# Designing an antibody Fv against a DUF1844 protein

The target is a DUF1844 domain-containing protein, or possibly one domain of it, from an unclassified member of Candidatus Omnitrophota. Its binding site is a mostly helical surface that mixes hydrophobic and polar side chains.

Target sequence: MNLVTSLGMQAMMHLGEIPHPETNQPEEDLQAAREMIELLMALQEKTRGGLSLQEDKTLSGLVSELQIKFSQKA

Starting heavy and light variable domains: VH: QVKLQQSGAEFVKAGASVKLSCKTSGYTFTLAYIHWVKQSPGQGLEWIGEIQPNGSGTNYNQKFKGKATLTVDKSSSTAYMHLNSLTSEDSAVYYCTSIGFFRTSWGQGTTVTVSS VL: DIELTQSPLSLPVSLGDQASISCTSSQSFEDLFIFPPFHWYLQKPGQSPKLLIYTVSFLESGVPDRFSGSGSGTDFTLKISRVEAADLGIYFCSQEYGDSLTFGGGTKLEIK

All structures and binding changes here are computational predictions that no measurement has confirmed. Each chain is numbered sequentially, without an antibody numbering scheme. Binder residues are marked heavy or light, and unmarked residues belong to the target.

At the outset, heavy F101 and F102 in CDR-H3 meet L62 and its neighbours, while heavy R103 pairs with E65. Light CDR-L1 reaches M1, T5 and T58, and heavy E50 and light D99 form salt bridges with K57. Each mutant is built on and compared with the parent sequence, the best design at that point.

## 1. Light L32P and light Y97F

What happens when CDR-L1 gains a proline and CDR-L3 loses a hydroxyl? The modelled interface improves, and this mutant becomes the parent sequence.

Light L32 had no steady contact, whereas the proline grazes M1, N2 and L3. Light 97 skims Q54 as either residue. Nearby, light D31 gains a backbone hydrogen bond to N2. Proline may help shape the loop, but the two substitutions cannot be separated.

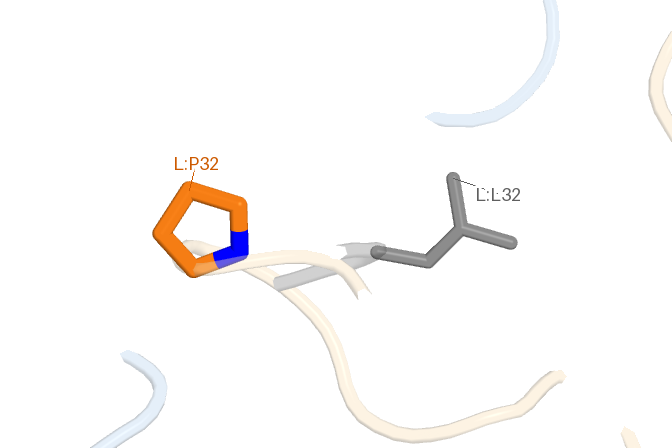
Light L32P, with the old binder laid onto the new pose, the old side chain gray and the new one orange; target residues, blue in other close-ups, are too distant to draw. Here and below, any dashes link polar atoms that lie close in one sampled model; the text counts only contacts that most of the models share.

## 2. Heavy G57D and light F58Y

Does added polarity suit the two CDR2 loops? The pair is predicted to stabilize the complex, and both are kept.

Heavy 57 makes no lasting contact before or after. Light F58 rested on M9, and tyrosine extends that packing to I18, while light F33 gains V4 and L43. The ring's added reach is a plausible contributor, though an indirect effect of the aspartate remains possible.

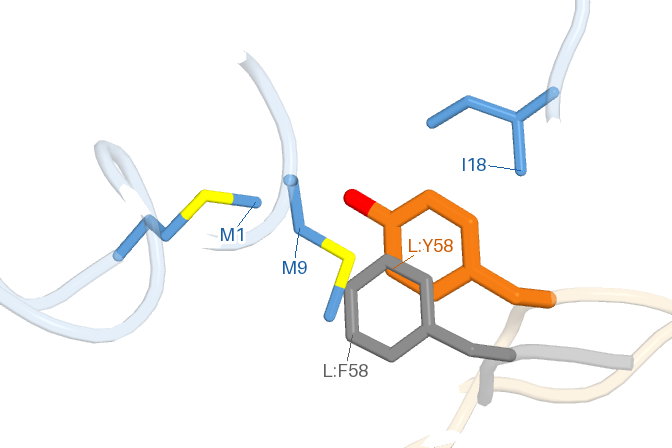
Light F58Y beside target M1, M9 and I18.

## 3. Heavy F102L and light F35P

Can leucine and proline replace phenylalanines in CDR-H3 and CDR-L1? This mutant comes out behind in the prediction and is set aside.

Heavy L102 retains M12, L62, E65 and L66 but loses M9 and the backbone hydrogen bond to E65. Light P35 gives up a backbone hydrogen bond to T5, and light P32 and F33 lose theirs to L3 and V4. These combined losses may explain the result.

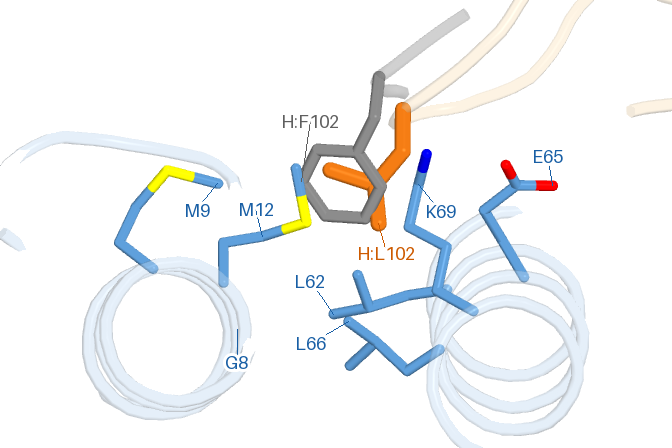
Heavy F102L among target M9, M12, L62, E65 and L66.

## 4. Heavy G100S and light Y58F

What if CDR-H3 gains a hydroxyl while CDR-L2 gives one up? The change is expected to hurt, so the parent sequence stands.

Heavy S100 hydrogen-bonds to E65, which glycine only brushed, but heavy F101 loses its backbone bond to that residue. Light F58 keeps M9 and trades I18 for T5. A new hydrogen bond can evidently come at the cost of an existing one.

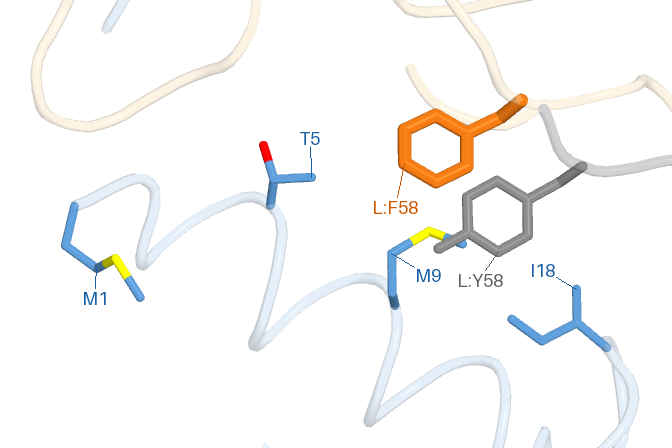
Light Y58F near target T5, M9 and I18.

## 5. Heavy Y27L and light F33N

How do the CDR1 loops fare when each loses an aromatic ring? The modelled interface deteriorates sharply, and the mutant is dropped.

No reliable binding arrangement emerges. In the parent sequence, heavy Y27 lies against I68, and light F33 nestles among V4, L43, L51, E55 and L59. Polar asparagine seems poorly suited to that largely hydrophobic pocket, although the heavy substitution may also contribute.

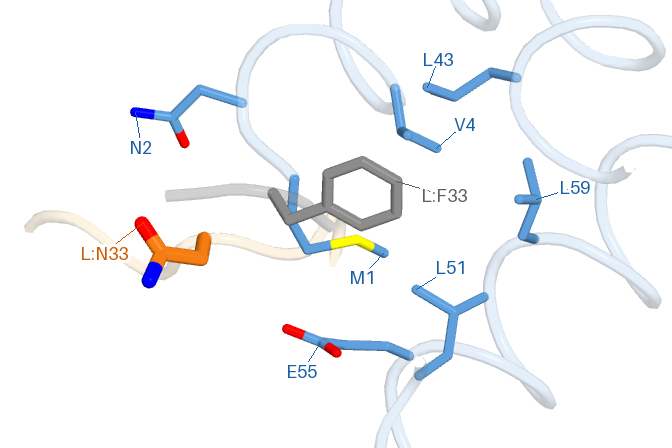
Light F33N with target V4, L43, L51, E55 and L59.

## 6. Heavy F101W and heavy F102E

Will CDR-H3 take a larger ring next to a negative charge? The pair is predicted to weaken binding greatly and is discarded.

The model cannot place this mutant with confidence. Heavy F101 had covered T58 and L62, and heavy F102 sat among M9, M12, L62, E65 and L66. Glutamate would put a charge on hydrophobic surface beside the acidic E65, and tryptophan might crowd the helix.

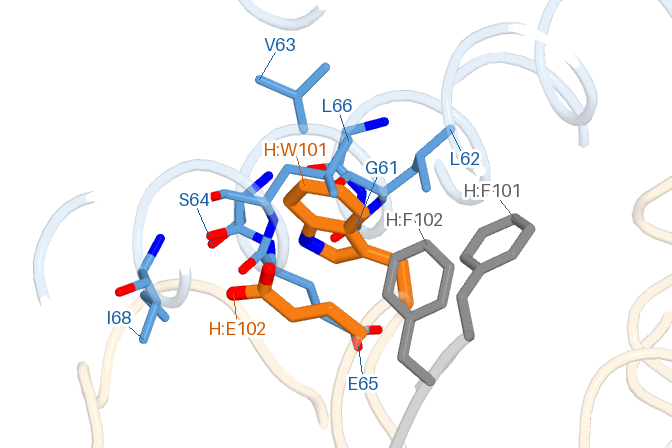
Heavy F101W and F102E, laid onto the earlier design's pose, near target G61, L62, E65 and L66.

## 7. Heavy F101V, heavy F102L and light P37I

What do aliphatic side chains do at these CDR-H3 and CDR-L1 positions? Together they are expected to help, and all are carried forward.

Heavy V101 keeps T58 and L62 and adds G61. Heavy L102 holds M12, L62 and L66, and both retain backbone hydrogen bonds to E65. Light I37 settles on T58, which proline only skirted. Since heavy F102L also appeared in mutant 3, its effect seems to depend on its partners, or to be outweighed by them.

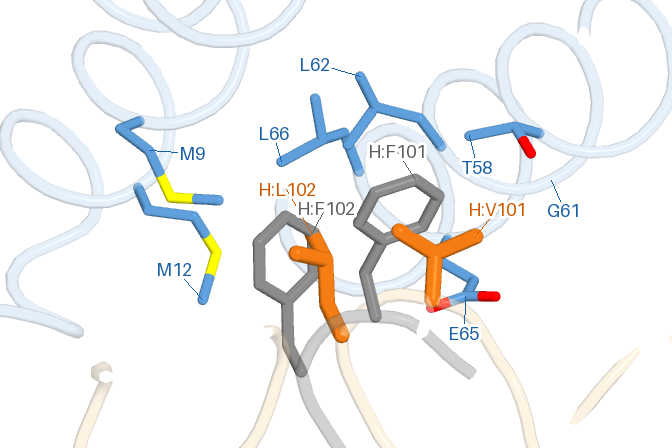
Heavy F102L and F101V against target M12, T58, G61, L62, E65 and L66.

## 8. Heavy L31M and light P32S

Do more flexible residues suit the CDR1 loops? This mutant falls far behind in the prediction, leaving the parent sequence unchanged.

Both positions are peripheral. Heavy 31 goes from grazing S64 and I68 to grazing only S64, and light 32 shifts its faint contact from N2 to E55. Light I34 loses its backbone hydrogen bond to N2. These small changes hardly explain so large a drop, though removing proline may loosen CDR-L1.

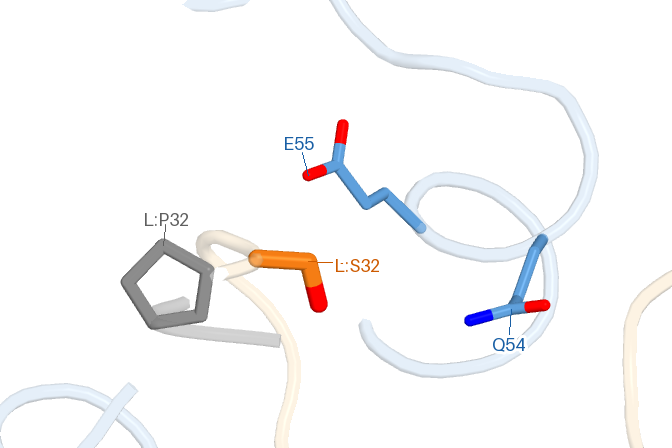
Light P32S near target Q54 and E55.

## 9. Heavy R103S and light F35P

What follows from shrinking a large side chain in both CDR-H3 and CDR-L1? The mutant is predicted to strengthen binding and becomes the parent sequence.

Heavy R103 was only packing on E65 by this stage, whereas serine hydrogen-bonds to it through both backbone and side chain. Light P35 exchanges packing on T5, T58 and L62 for glancing contacts with N2, T5 and T58. The serine's bonds may outweigh that loss, but neither substitution is tested alone.

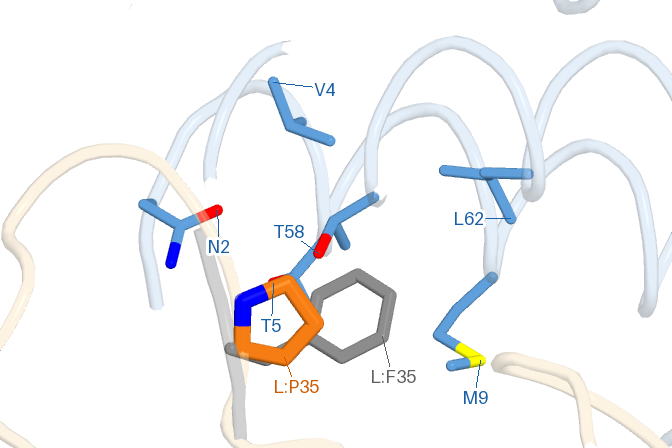
Light F35P beside target N2, T5, T58 and L62.

## 10. Heavy Y27V and light E96P

How does valine in CDR-H1 combine with proline in CDR-L3? The pair is predicted to destabilize the complex and is not kept.

Heavy V27 still reaches I68. Light P96 replaces a salt bridge to K57 with a backbone hydrogen bond to Q54. Elsewhere, heavy L102 and light T55 lose M9, and light Y58 loses I18, so the cost may lie in poorer hydrophobic packing.

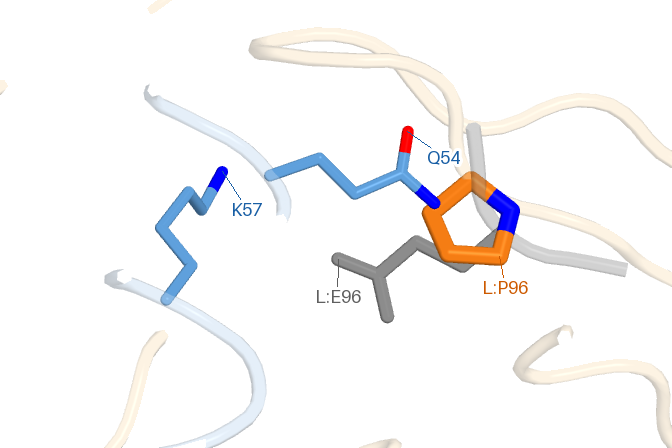
Light E96P with target Q54 and K57.

## 11. Heavy Y27N, heavy G100S and light G98Y

What if both CDR3 loops trade a glycine for a side chain while CDR-H1 takes an asparagine? The modelled interface deteriorates badly, and the parent sequence stays.

Heavy S100 again bonds to E65. Light Y98 keeps the backbone bond to K57 and adds contacts with L53 and Q54. However, heavy N27 lets go of I68 and light Y58 loses I18. Those losses, or strain from replacing glycines, could outweigh the gains.

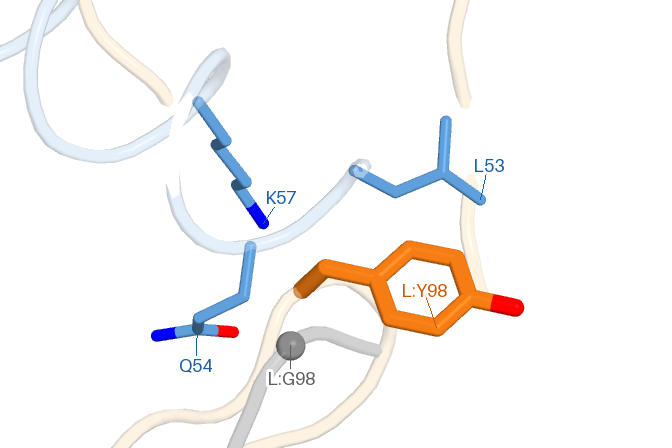
Light G98Y beside target L53, Q54 and K57.

## 12. Heavy L31M and light E96F

Does it matter if CDR-H1 takes a methionine and CDR-L3 swaps an acid for a ring? The prediction is essentially level, so neither is adopted.

Heavy M31 lies on S64 as leucine did. Light F96 packs against K57 in place of the salt bridge, suggesting that this charge pair is replaceable. Heavy L31M is tolerated here, which points toward light P32S as the problem in mutant 8, although the backgrounds differ.

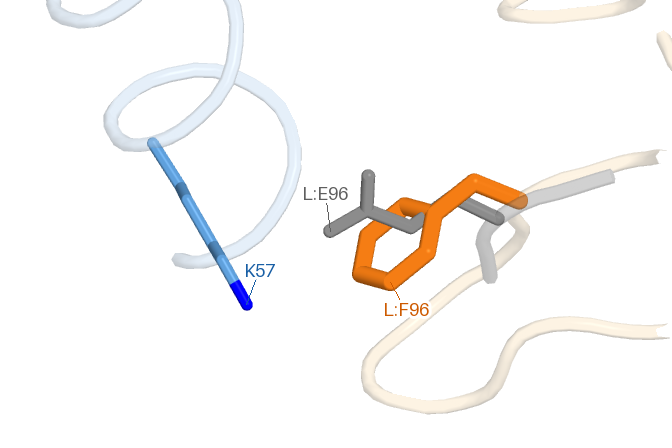
Light E96F against target K57.

## 13. Heavy L102P and light F33L

Can other nonpolar residues serve at these CDR-H3 and CDR-L1 positions? The mutant is expected to hurt binding severely and is rejected.

Its placement on the target is uncertain. Heavy L102 had covered the patch around M12, L62 and L66 and bonded to E65 through its backbone. Proline has less reach and no backbone NH to donate. Leucine may also underfill the light F33 pocket, so either substitution could be responsible.

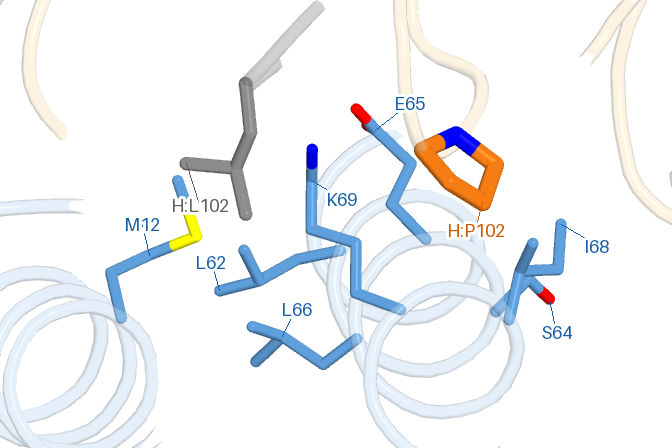
Heavy L102P, laid onto the earlier design's pose, near target M12, L62, E65 and L66.

## 14. Heavy L102E and light Y58R

How does the target receive an acid in CDR-H3 and a base in CDR-L2? They are predicted to destabilize the complex substantially, and neither is retained.

No dependable pose is found. Heavy L102 and light Y58 both contacted M9, with the leucine also on M12, L62 and L66 and the tyrosine on I18. As in mutant 6, shedding water from a charge against nonpolar surface is probably costly.

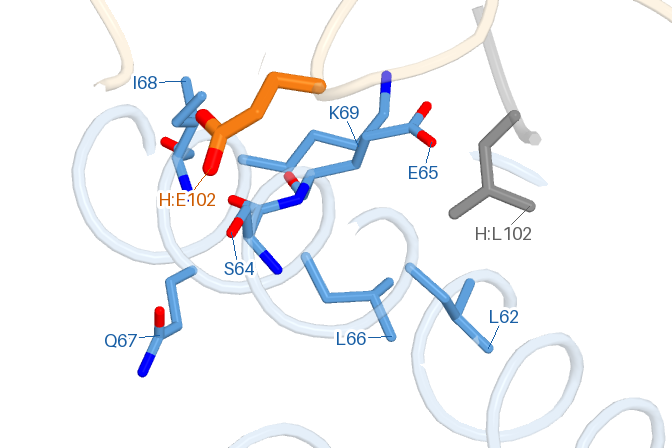
Heavy L102E, laid onto the earlier design's pose, near target L62, E65 and L66.

## 15. Light E96D and light G98N

What do a shorter acid and a new amide do in CDR-L3? This mutant comes out ahead in the prediction and takes over as the parent sequence.

Light D96 leaves the K57 salt bridge and just brushes Q54, while light 98 moves its backbone hydrogen bond from K57 to Q54. Light D99 now pairs with K57, and light F97 packs on Q54. The benefit plausibly comes from the loop rearranging as a whole.

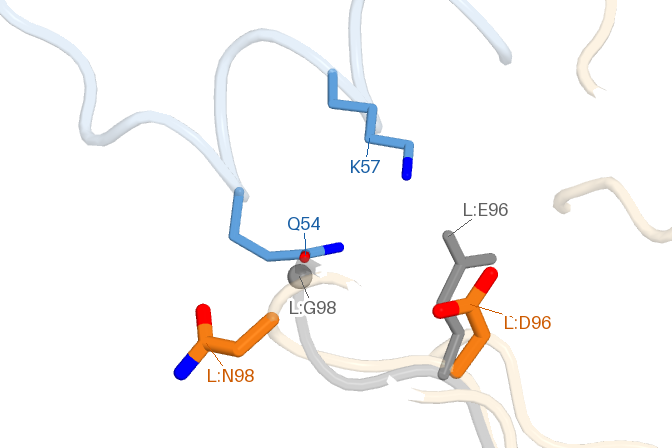
Light G98N and E96D near target Q54 and K57.

## 16. Heavy G26S and light I34L

Do a serine in CDR-H1 and an isomer swap in CDR-L1 make a difference? The pair is predicted to weaken binding, so it is left behind.

Heavy S26 loses glycine's faint contact with Q72. Light L34 keeps N2, E55 and T58 and trades Q54 for V4 and L59, while light F33 loses E55. The contacts offer no clear explanation, though either substitution could alter loop shape.

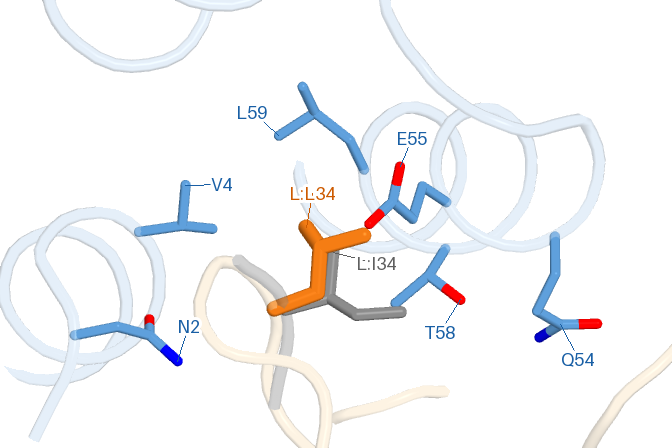
Light I34L among target N2, V4, Q54, E55, T58 and L59.

## 17. Heavy L31N and light P36I

What happens with an amide in CDR-H1 and one less proline in CDR-L1? Predicted binding is about the same, and the parent sequence is retained.

Heavy L31 lay against S64 and I68, whereas asparagine merely skims S64. Light 36 has no steady contact in either form. Both positions appear to have some latitude.

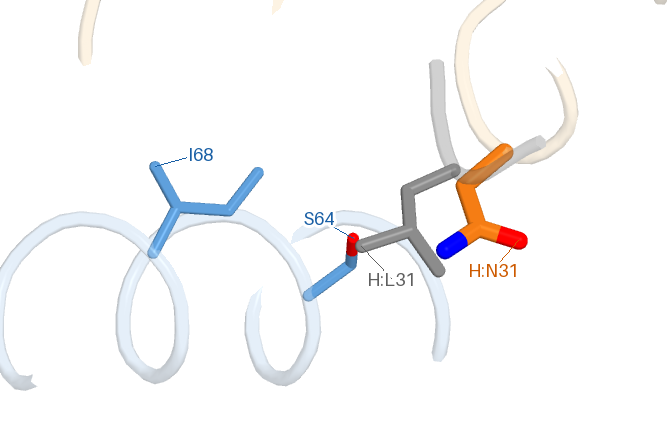
Heavy L31N beside target S64 and I68.

## The resulting design

Mutant 15 is the best overall, far ahead of the start in the prediction and with a confidently modelled interface. It carries heavy G57D, F101V, F102L and R103S, together with light L32P, F35P, P37I, F58Y, E96D, Y97F and G98N.

Final sequence: VH: QVKLQQSGAEFVKAGASVKLSCKTSGYTFTLAYIHWVKQSPGQGLEWIGEIQPNGSDTNYNQKFKGKATLTVDKSSSTAYMHLNSLTSEDSAVYYCTSIGVLSTSWGQGTTVTVSS VL: DIELTQSPLSLPVSLGDQASISCTSSQSFEDPFIPPIFHWYLQKPGQSPKLLIYTVSYLESGVPDRFSGSGSGTDFTLKISRVEAADLGIYFCSQDFNDSLTFGGGTKLEIK

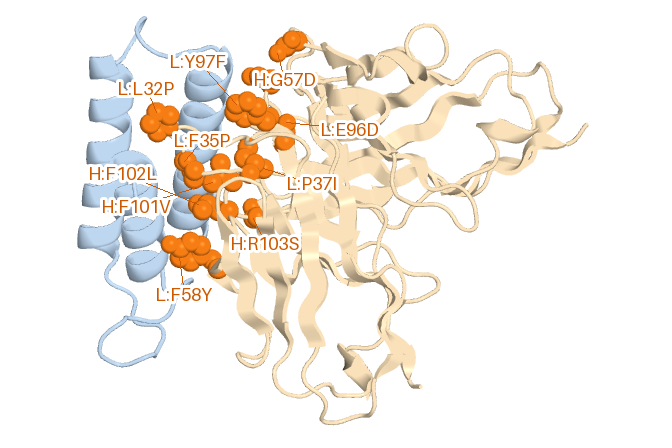
The whole final complex, with the target pale blue, the binder pale orange and side chains that differ from the start as orange spheres.

## What this target wants from a binder

The predictions favor hydrophobic cover for M9, M12, L62 and L66, supplied chiefly by heavy L102, with compact heavy V101 alongside and light Y58 spanning M9 and I18. They also favor hydrogen bonds to E65 from the CDR-H3 backbone and a small polar heavy S103. Heavy Y27 supplies a ring against I68.

In CDR-L1, the favored pattern is proline at light 32, phenylalanine at light 33 and isoleucine at light 34, whose backbone bonds to N2. K57 is met by the acids heavy E50 and light D99, while light F97 and N98 engage Q54. Heavy 31 and light 36 and 96 seem more permissive.

The predictions argue against charge or proline at heavy 102, arginine at light 58, asparagine at heavy 27, and replacing light P32 or F33. Because substitutions were always combined, each warning is an inference from the mutants that carried it.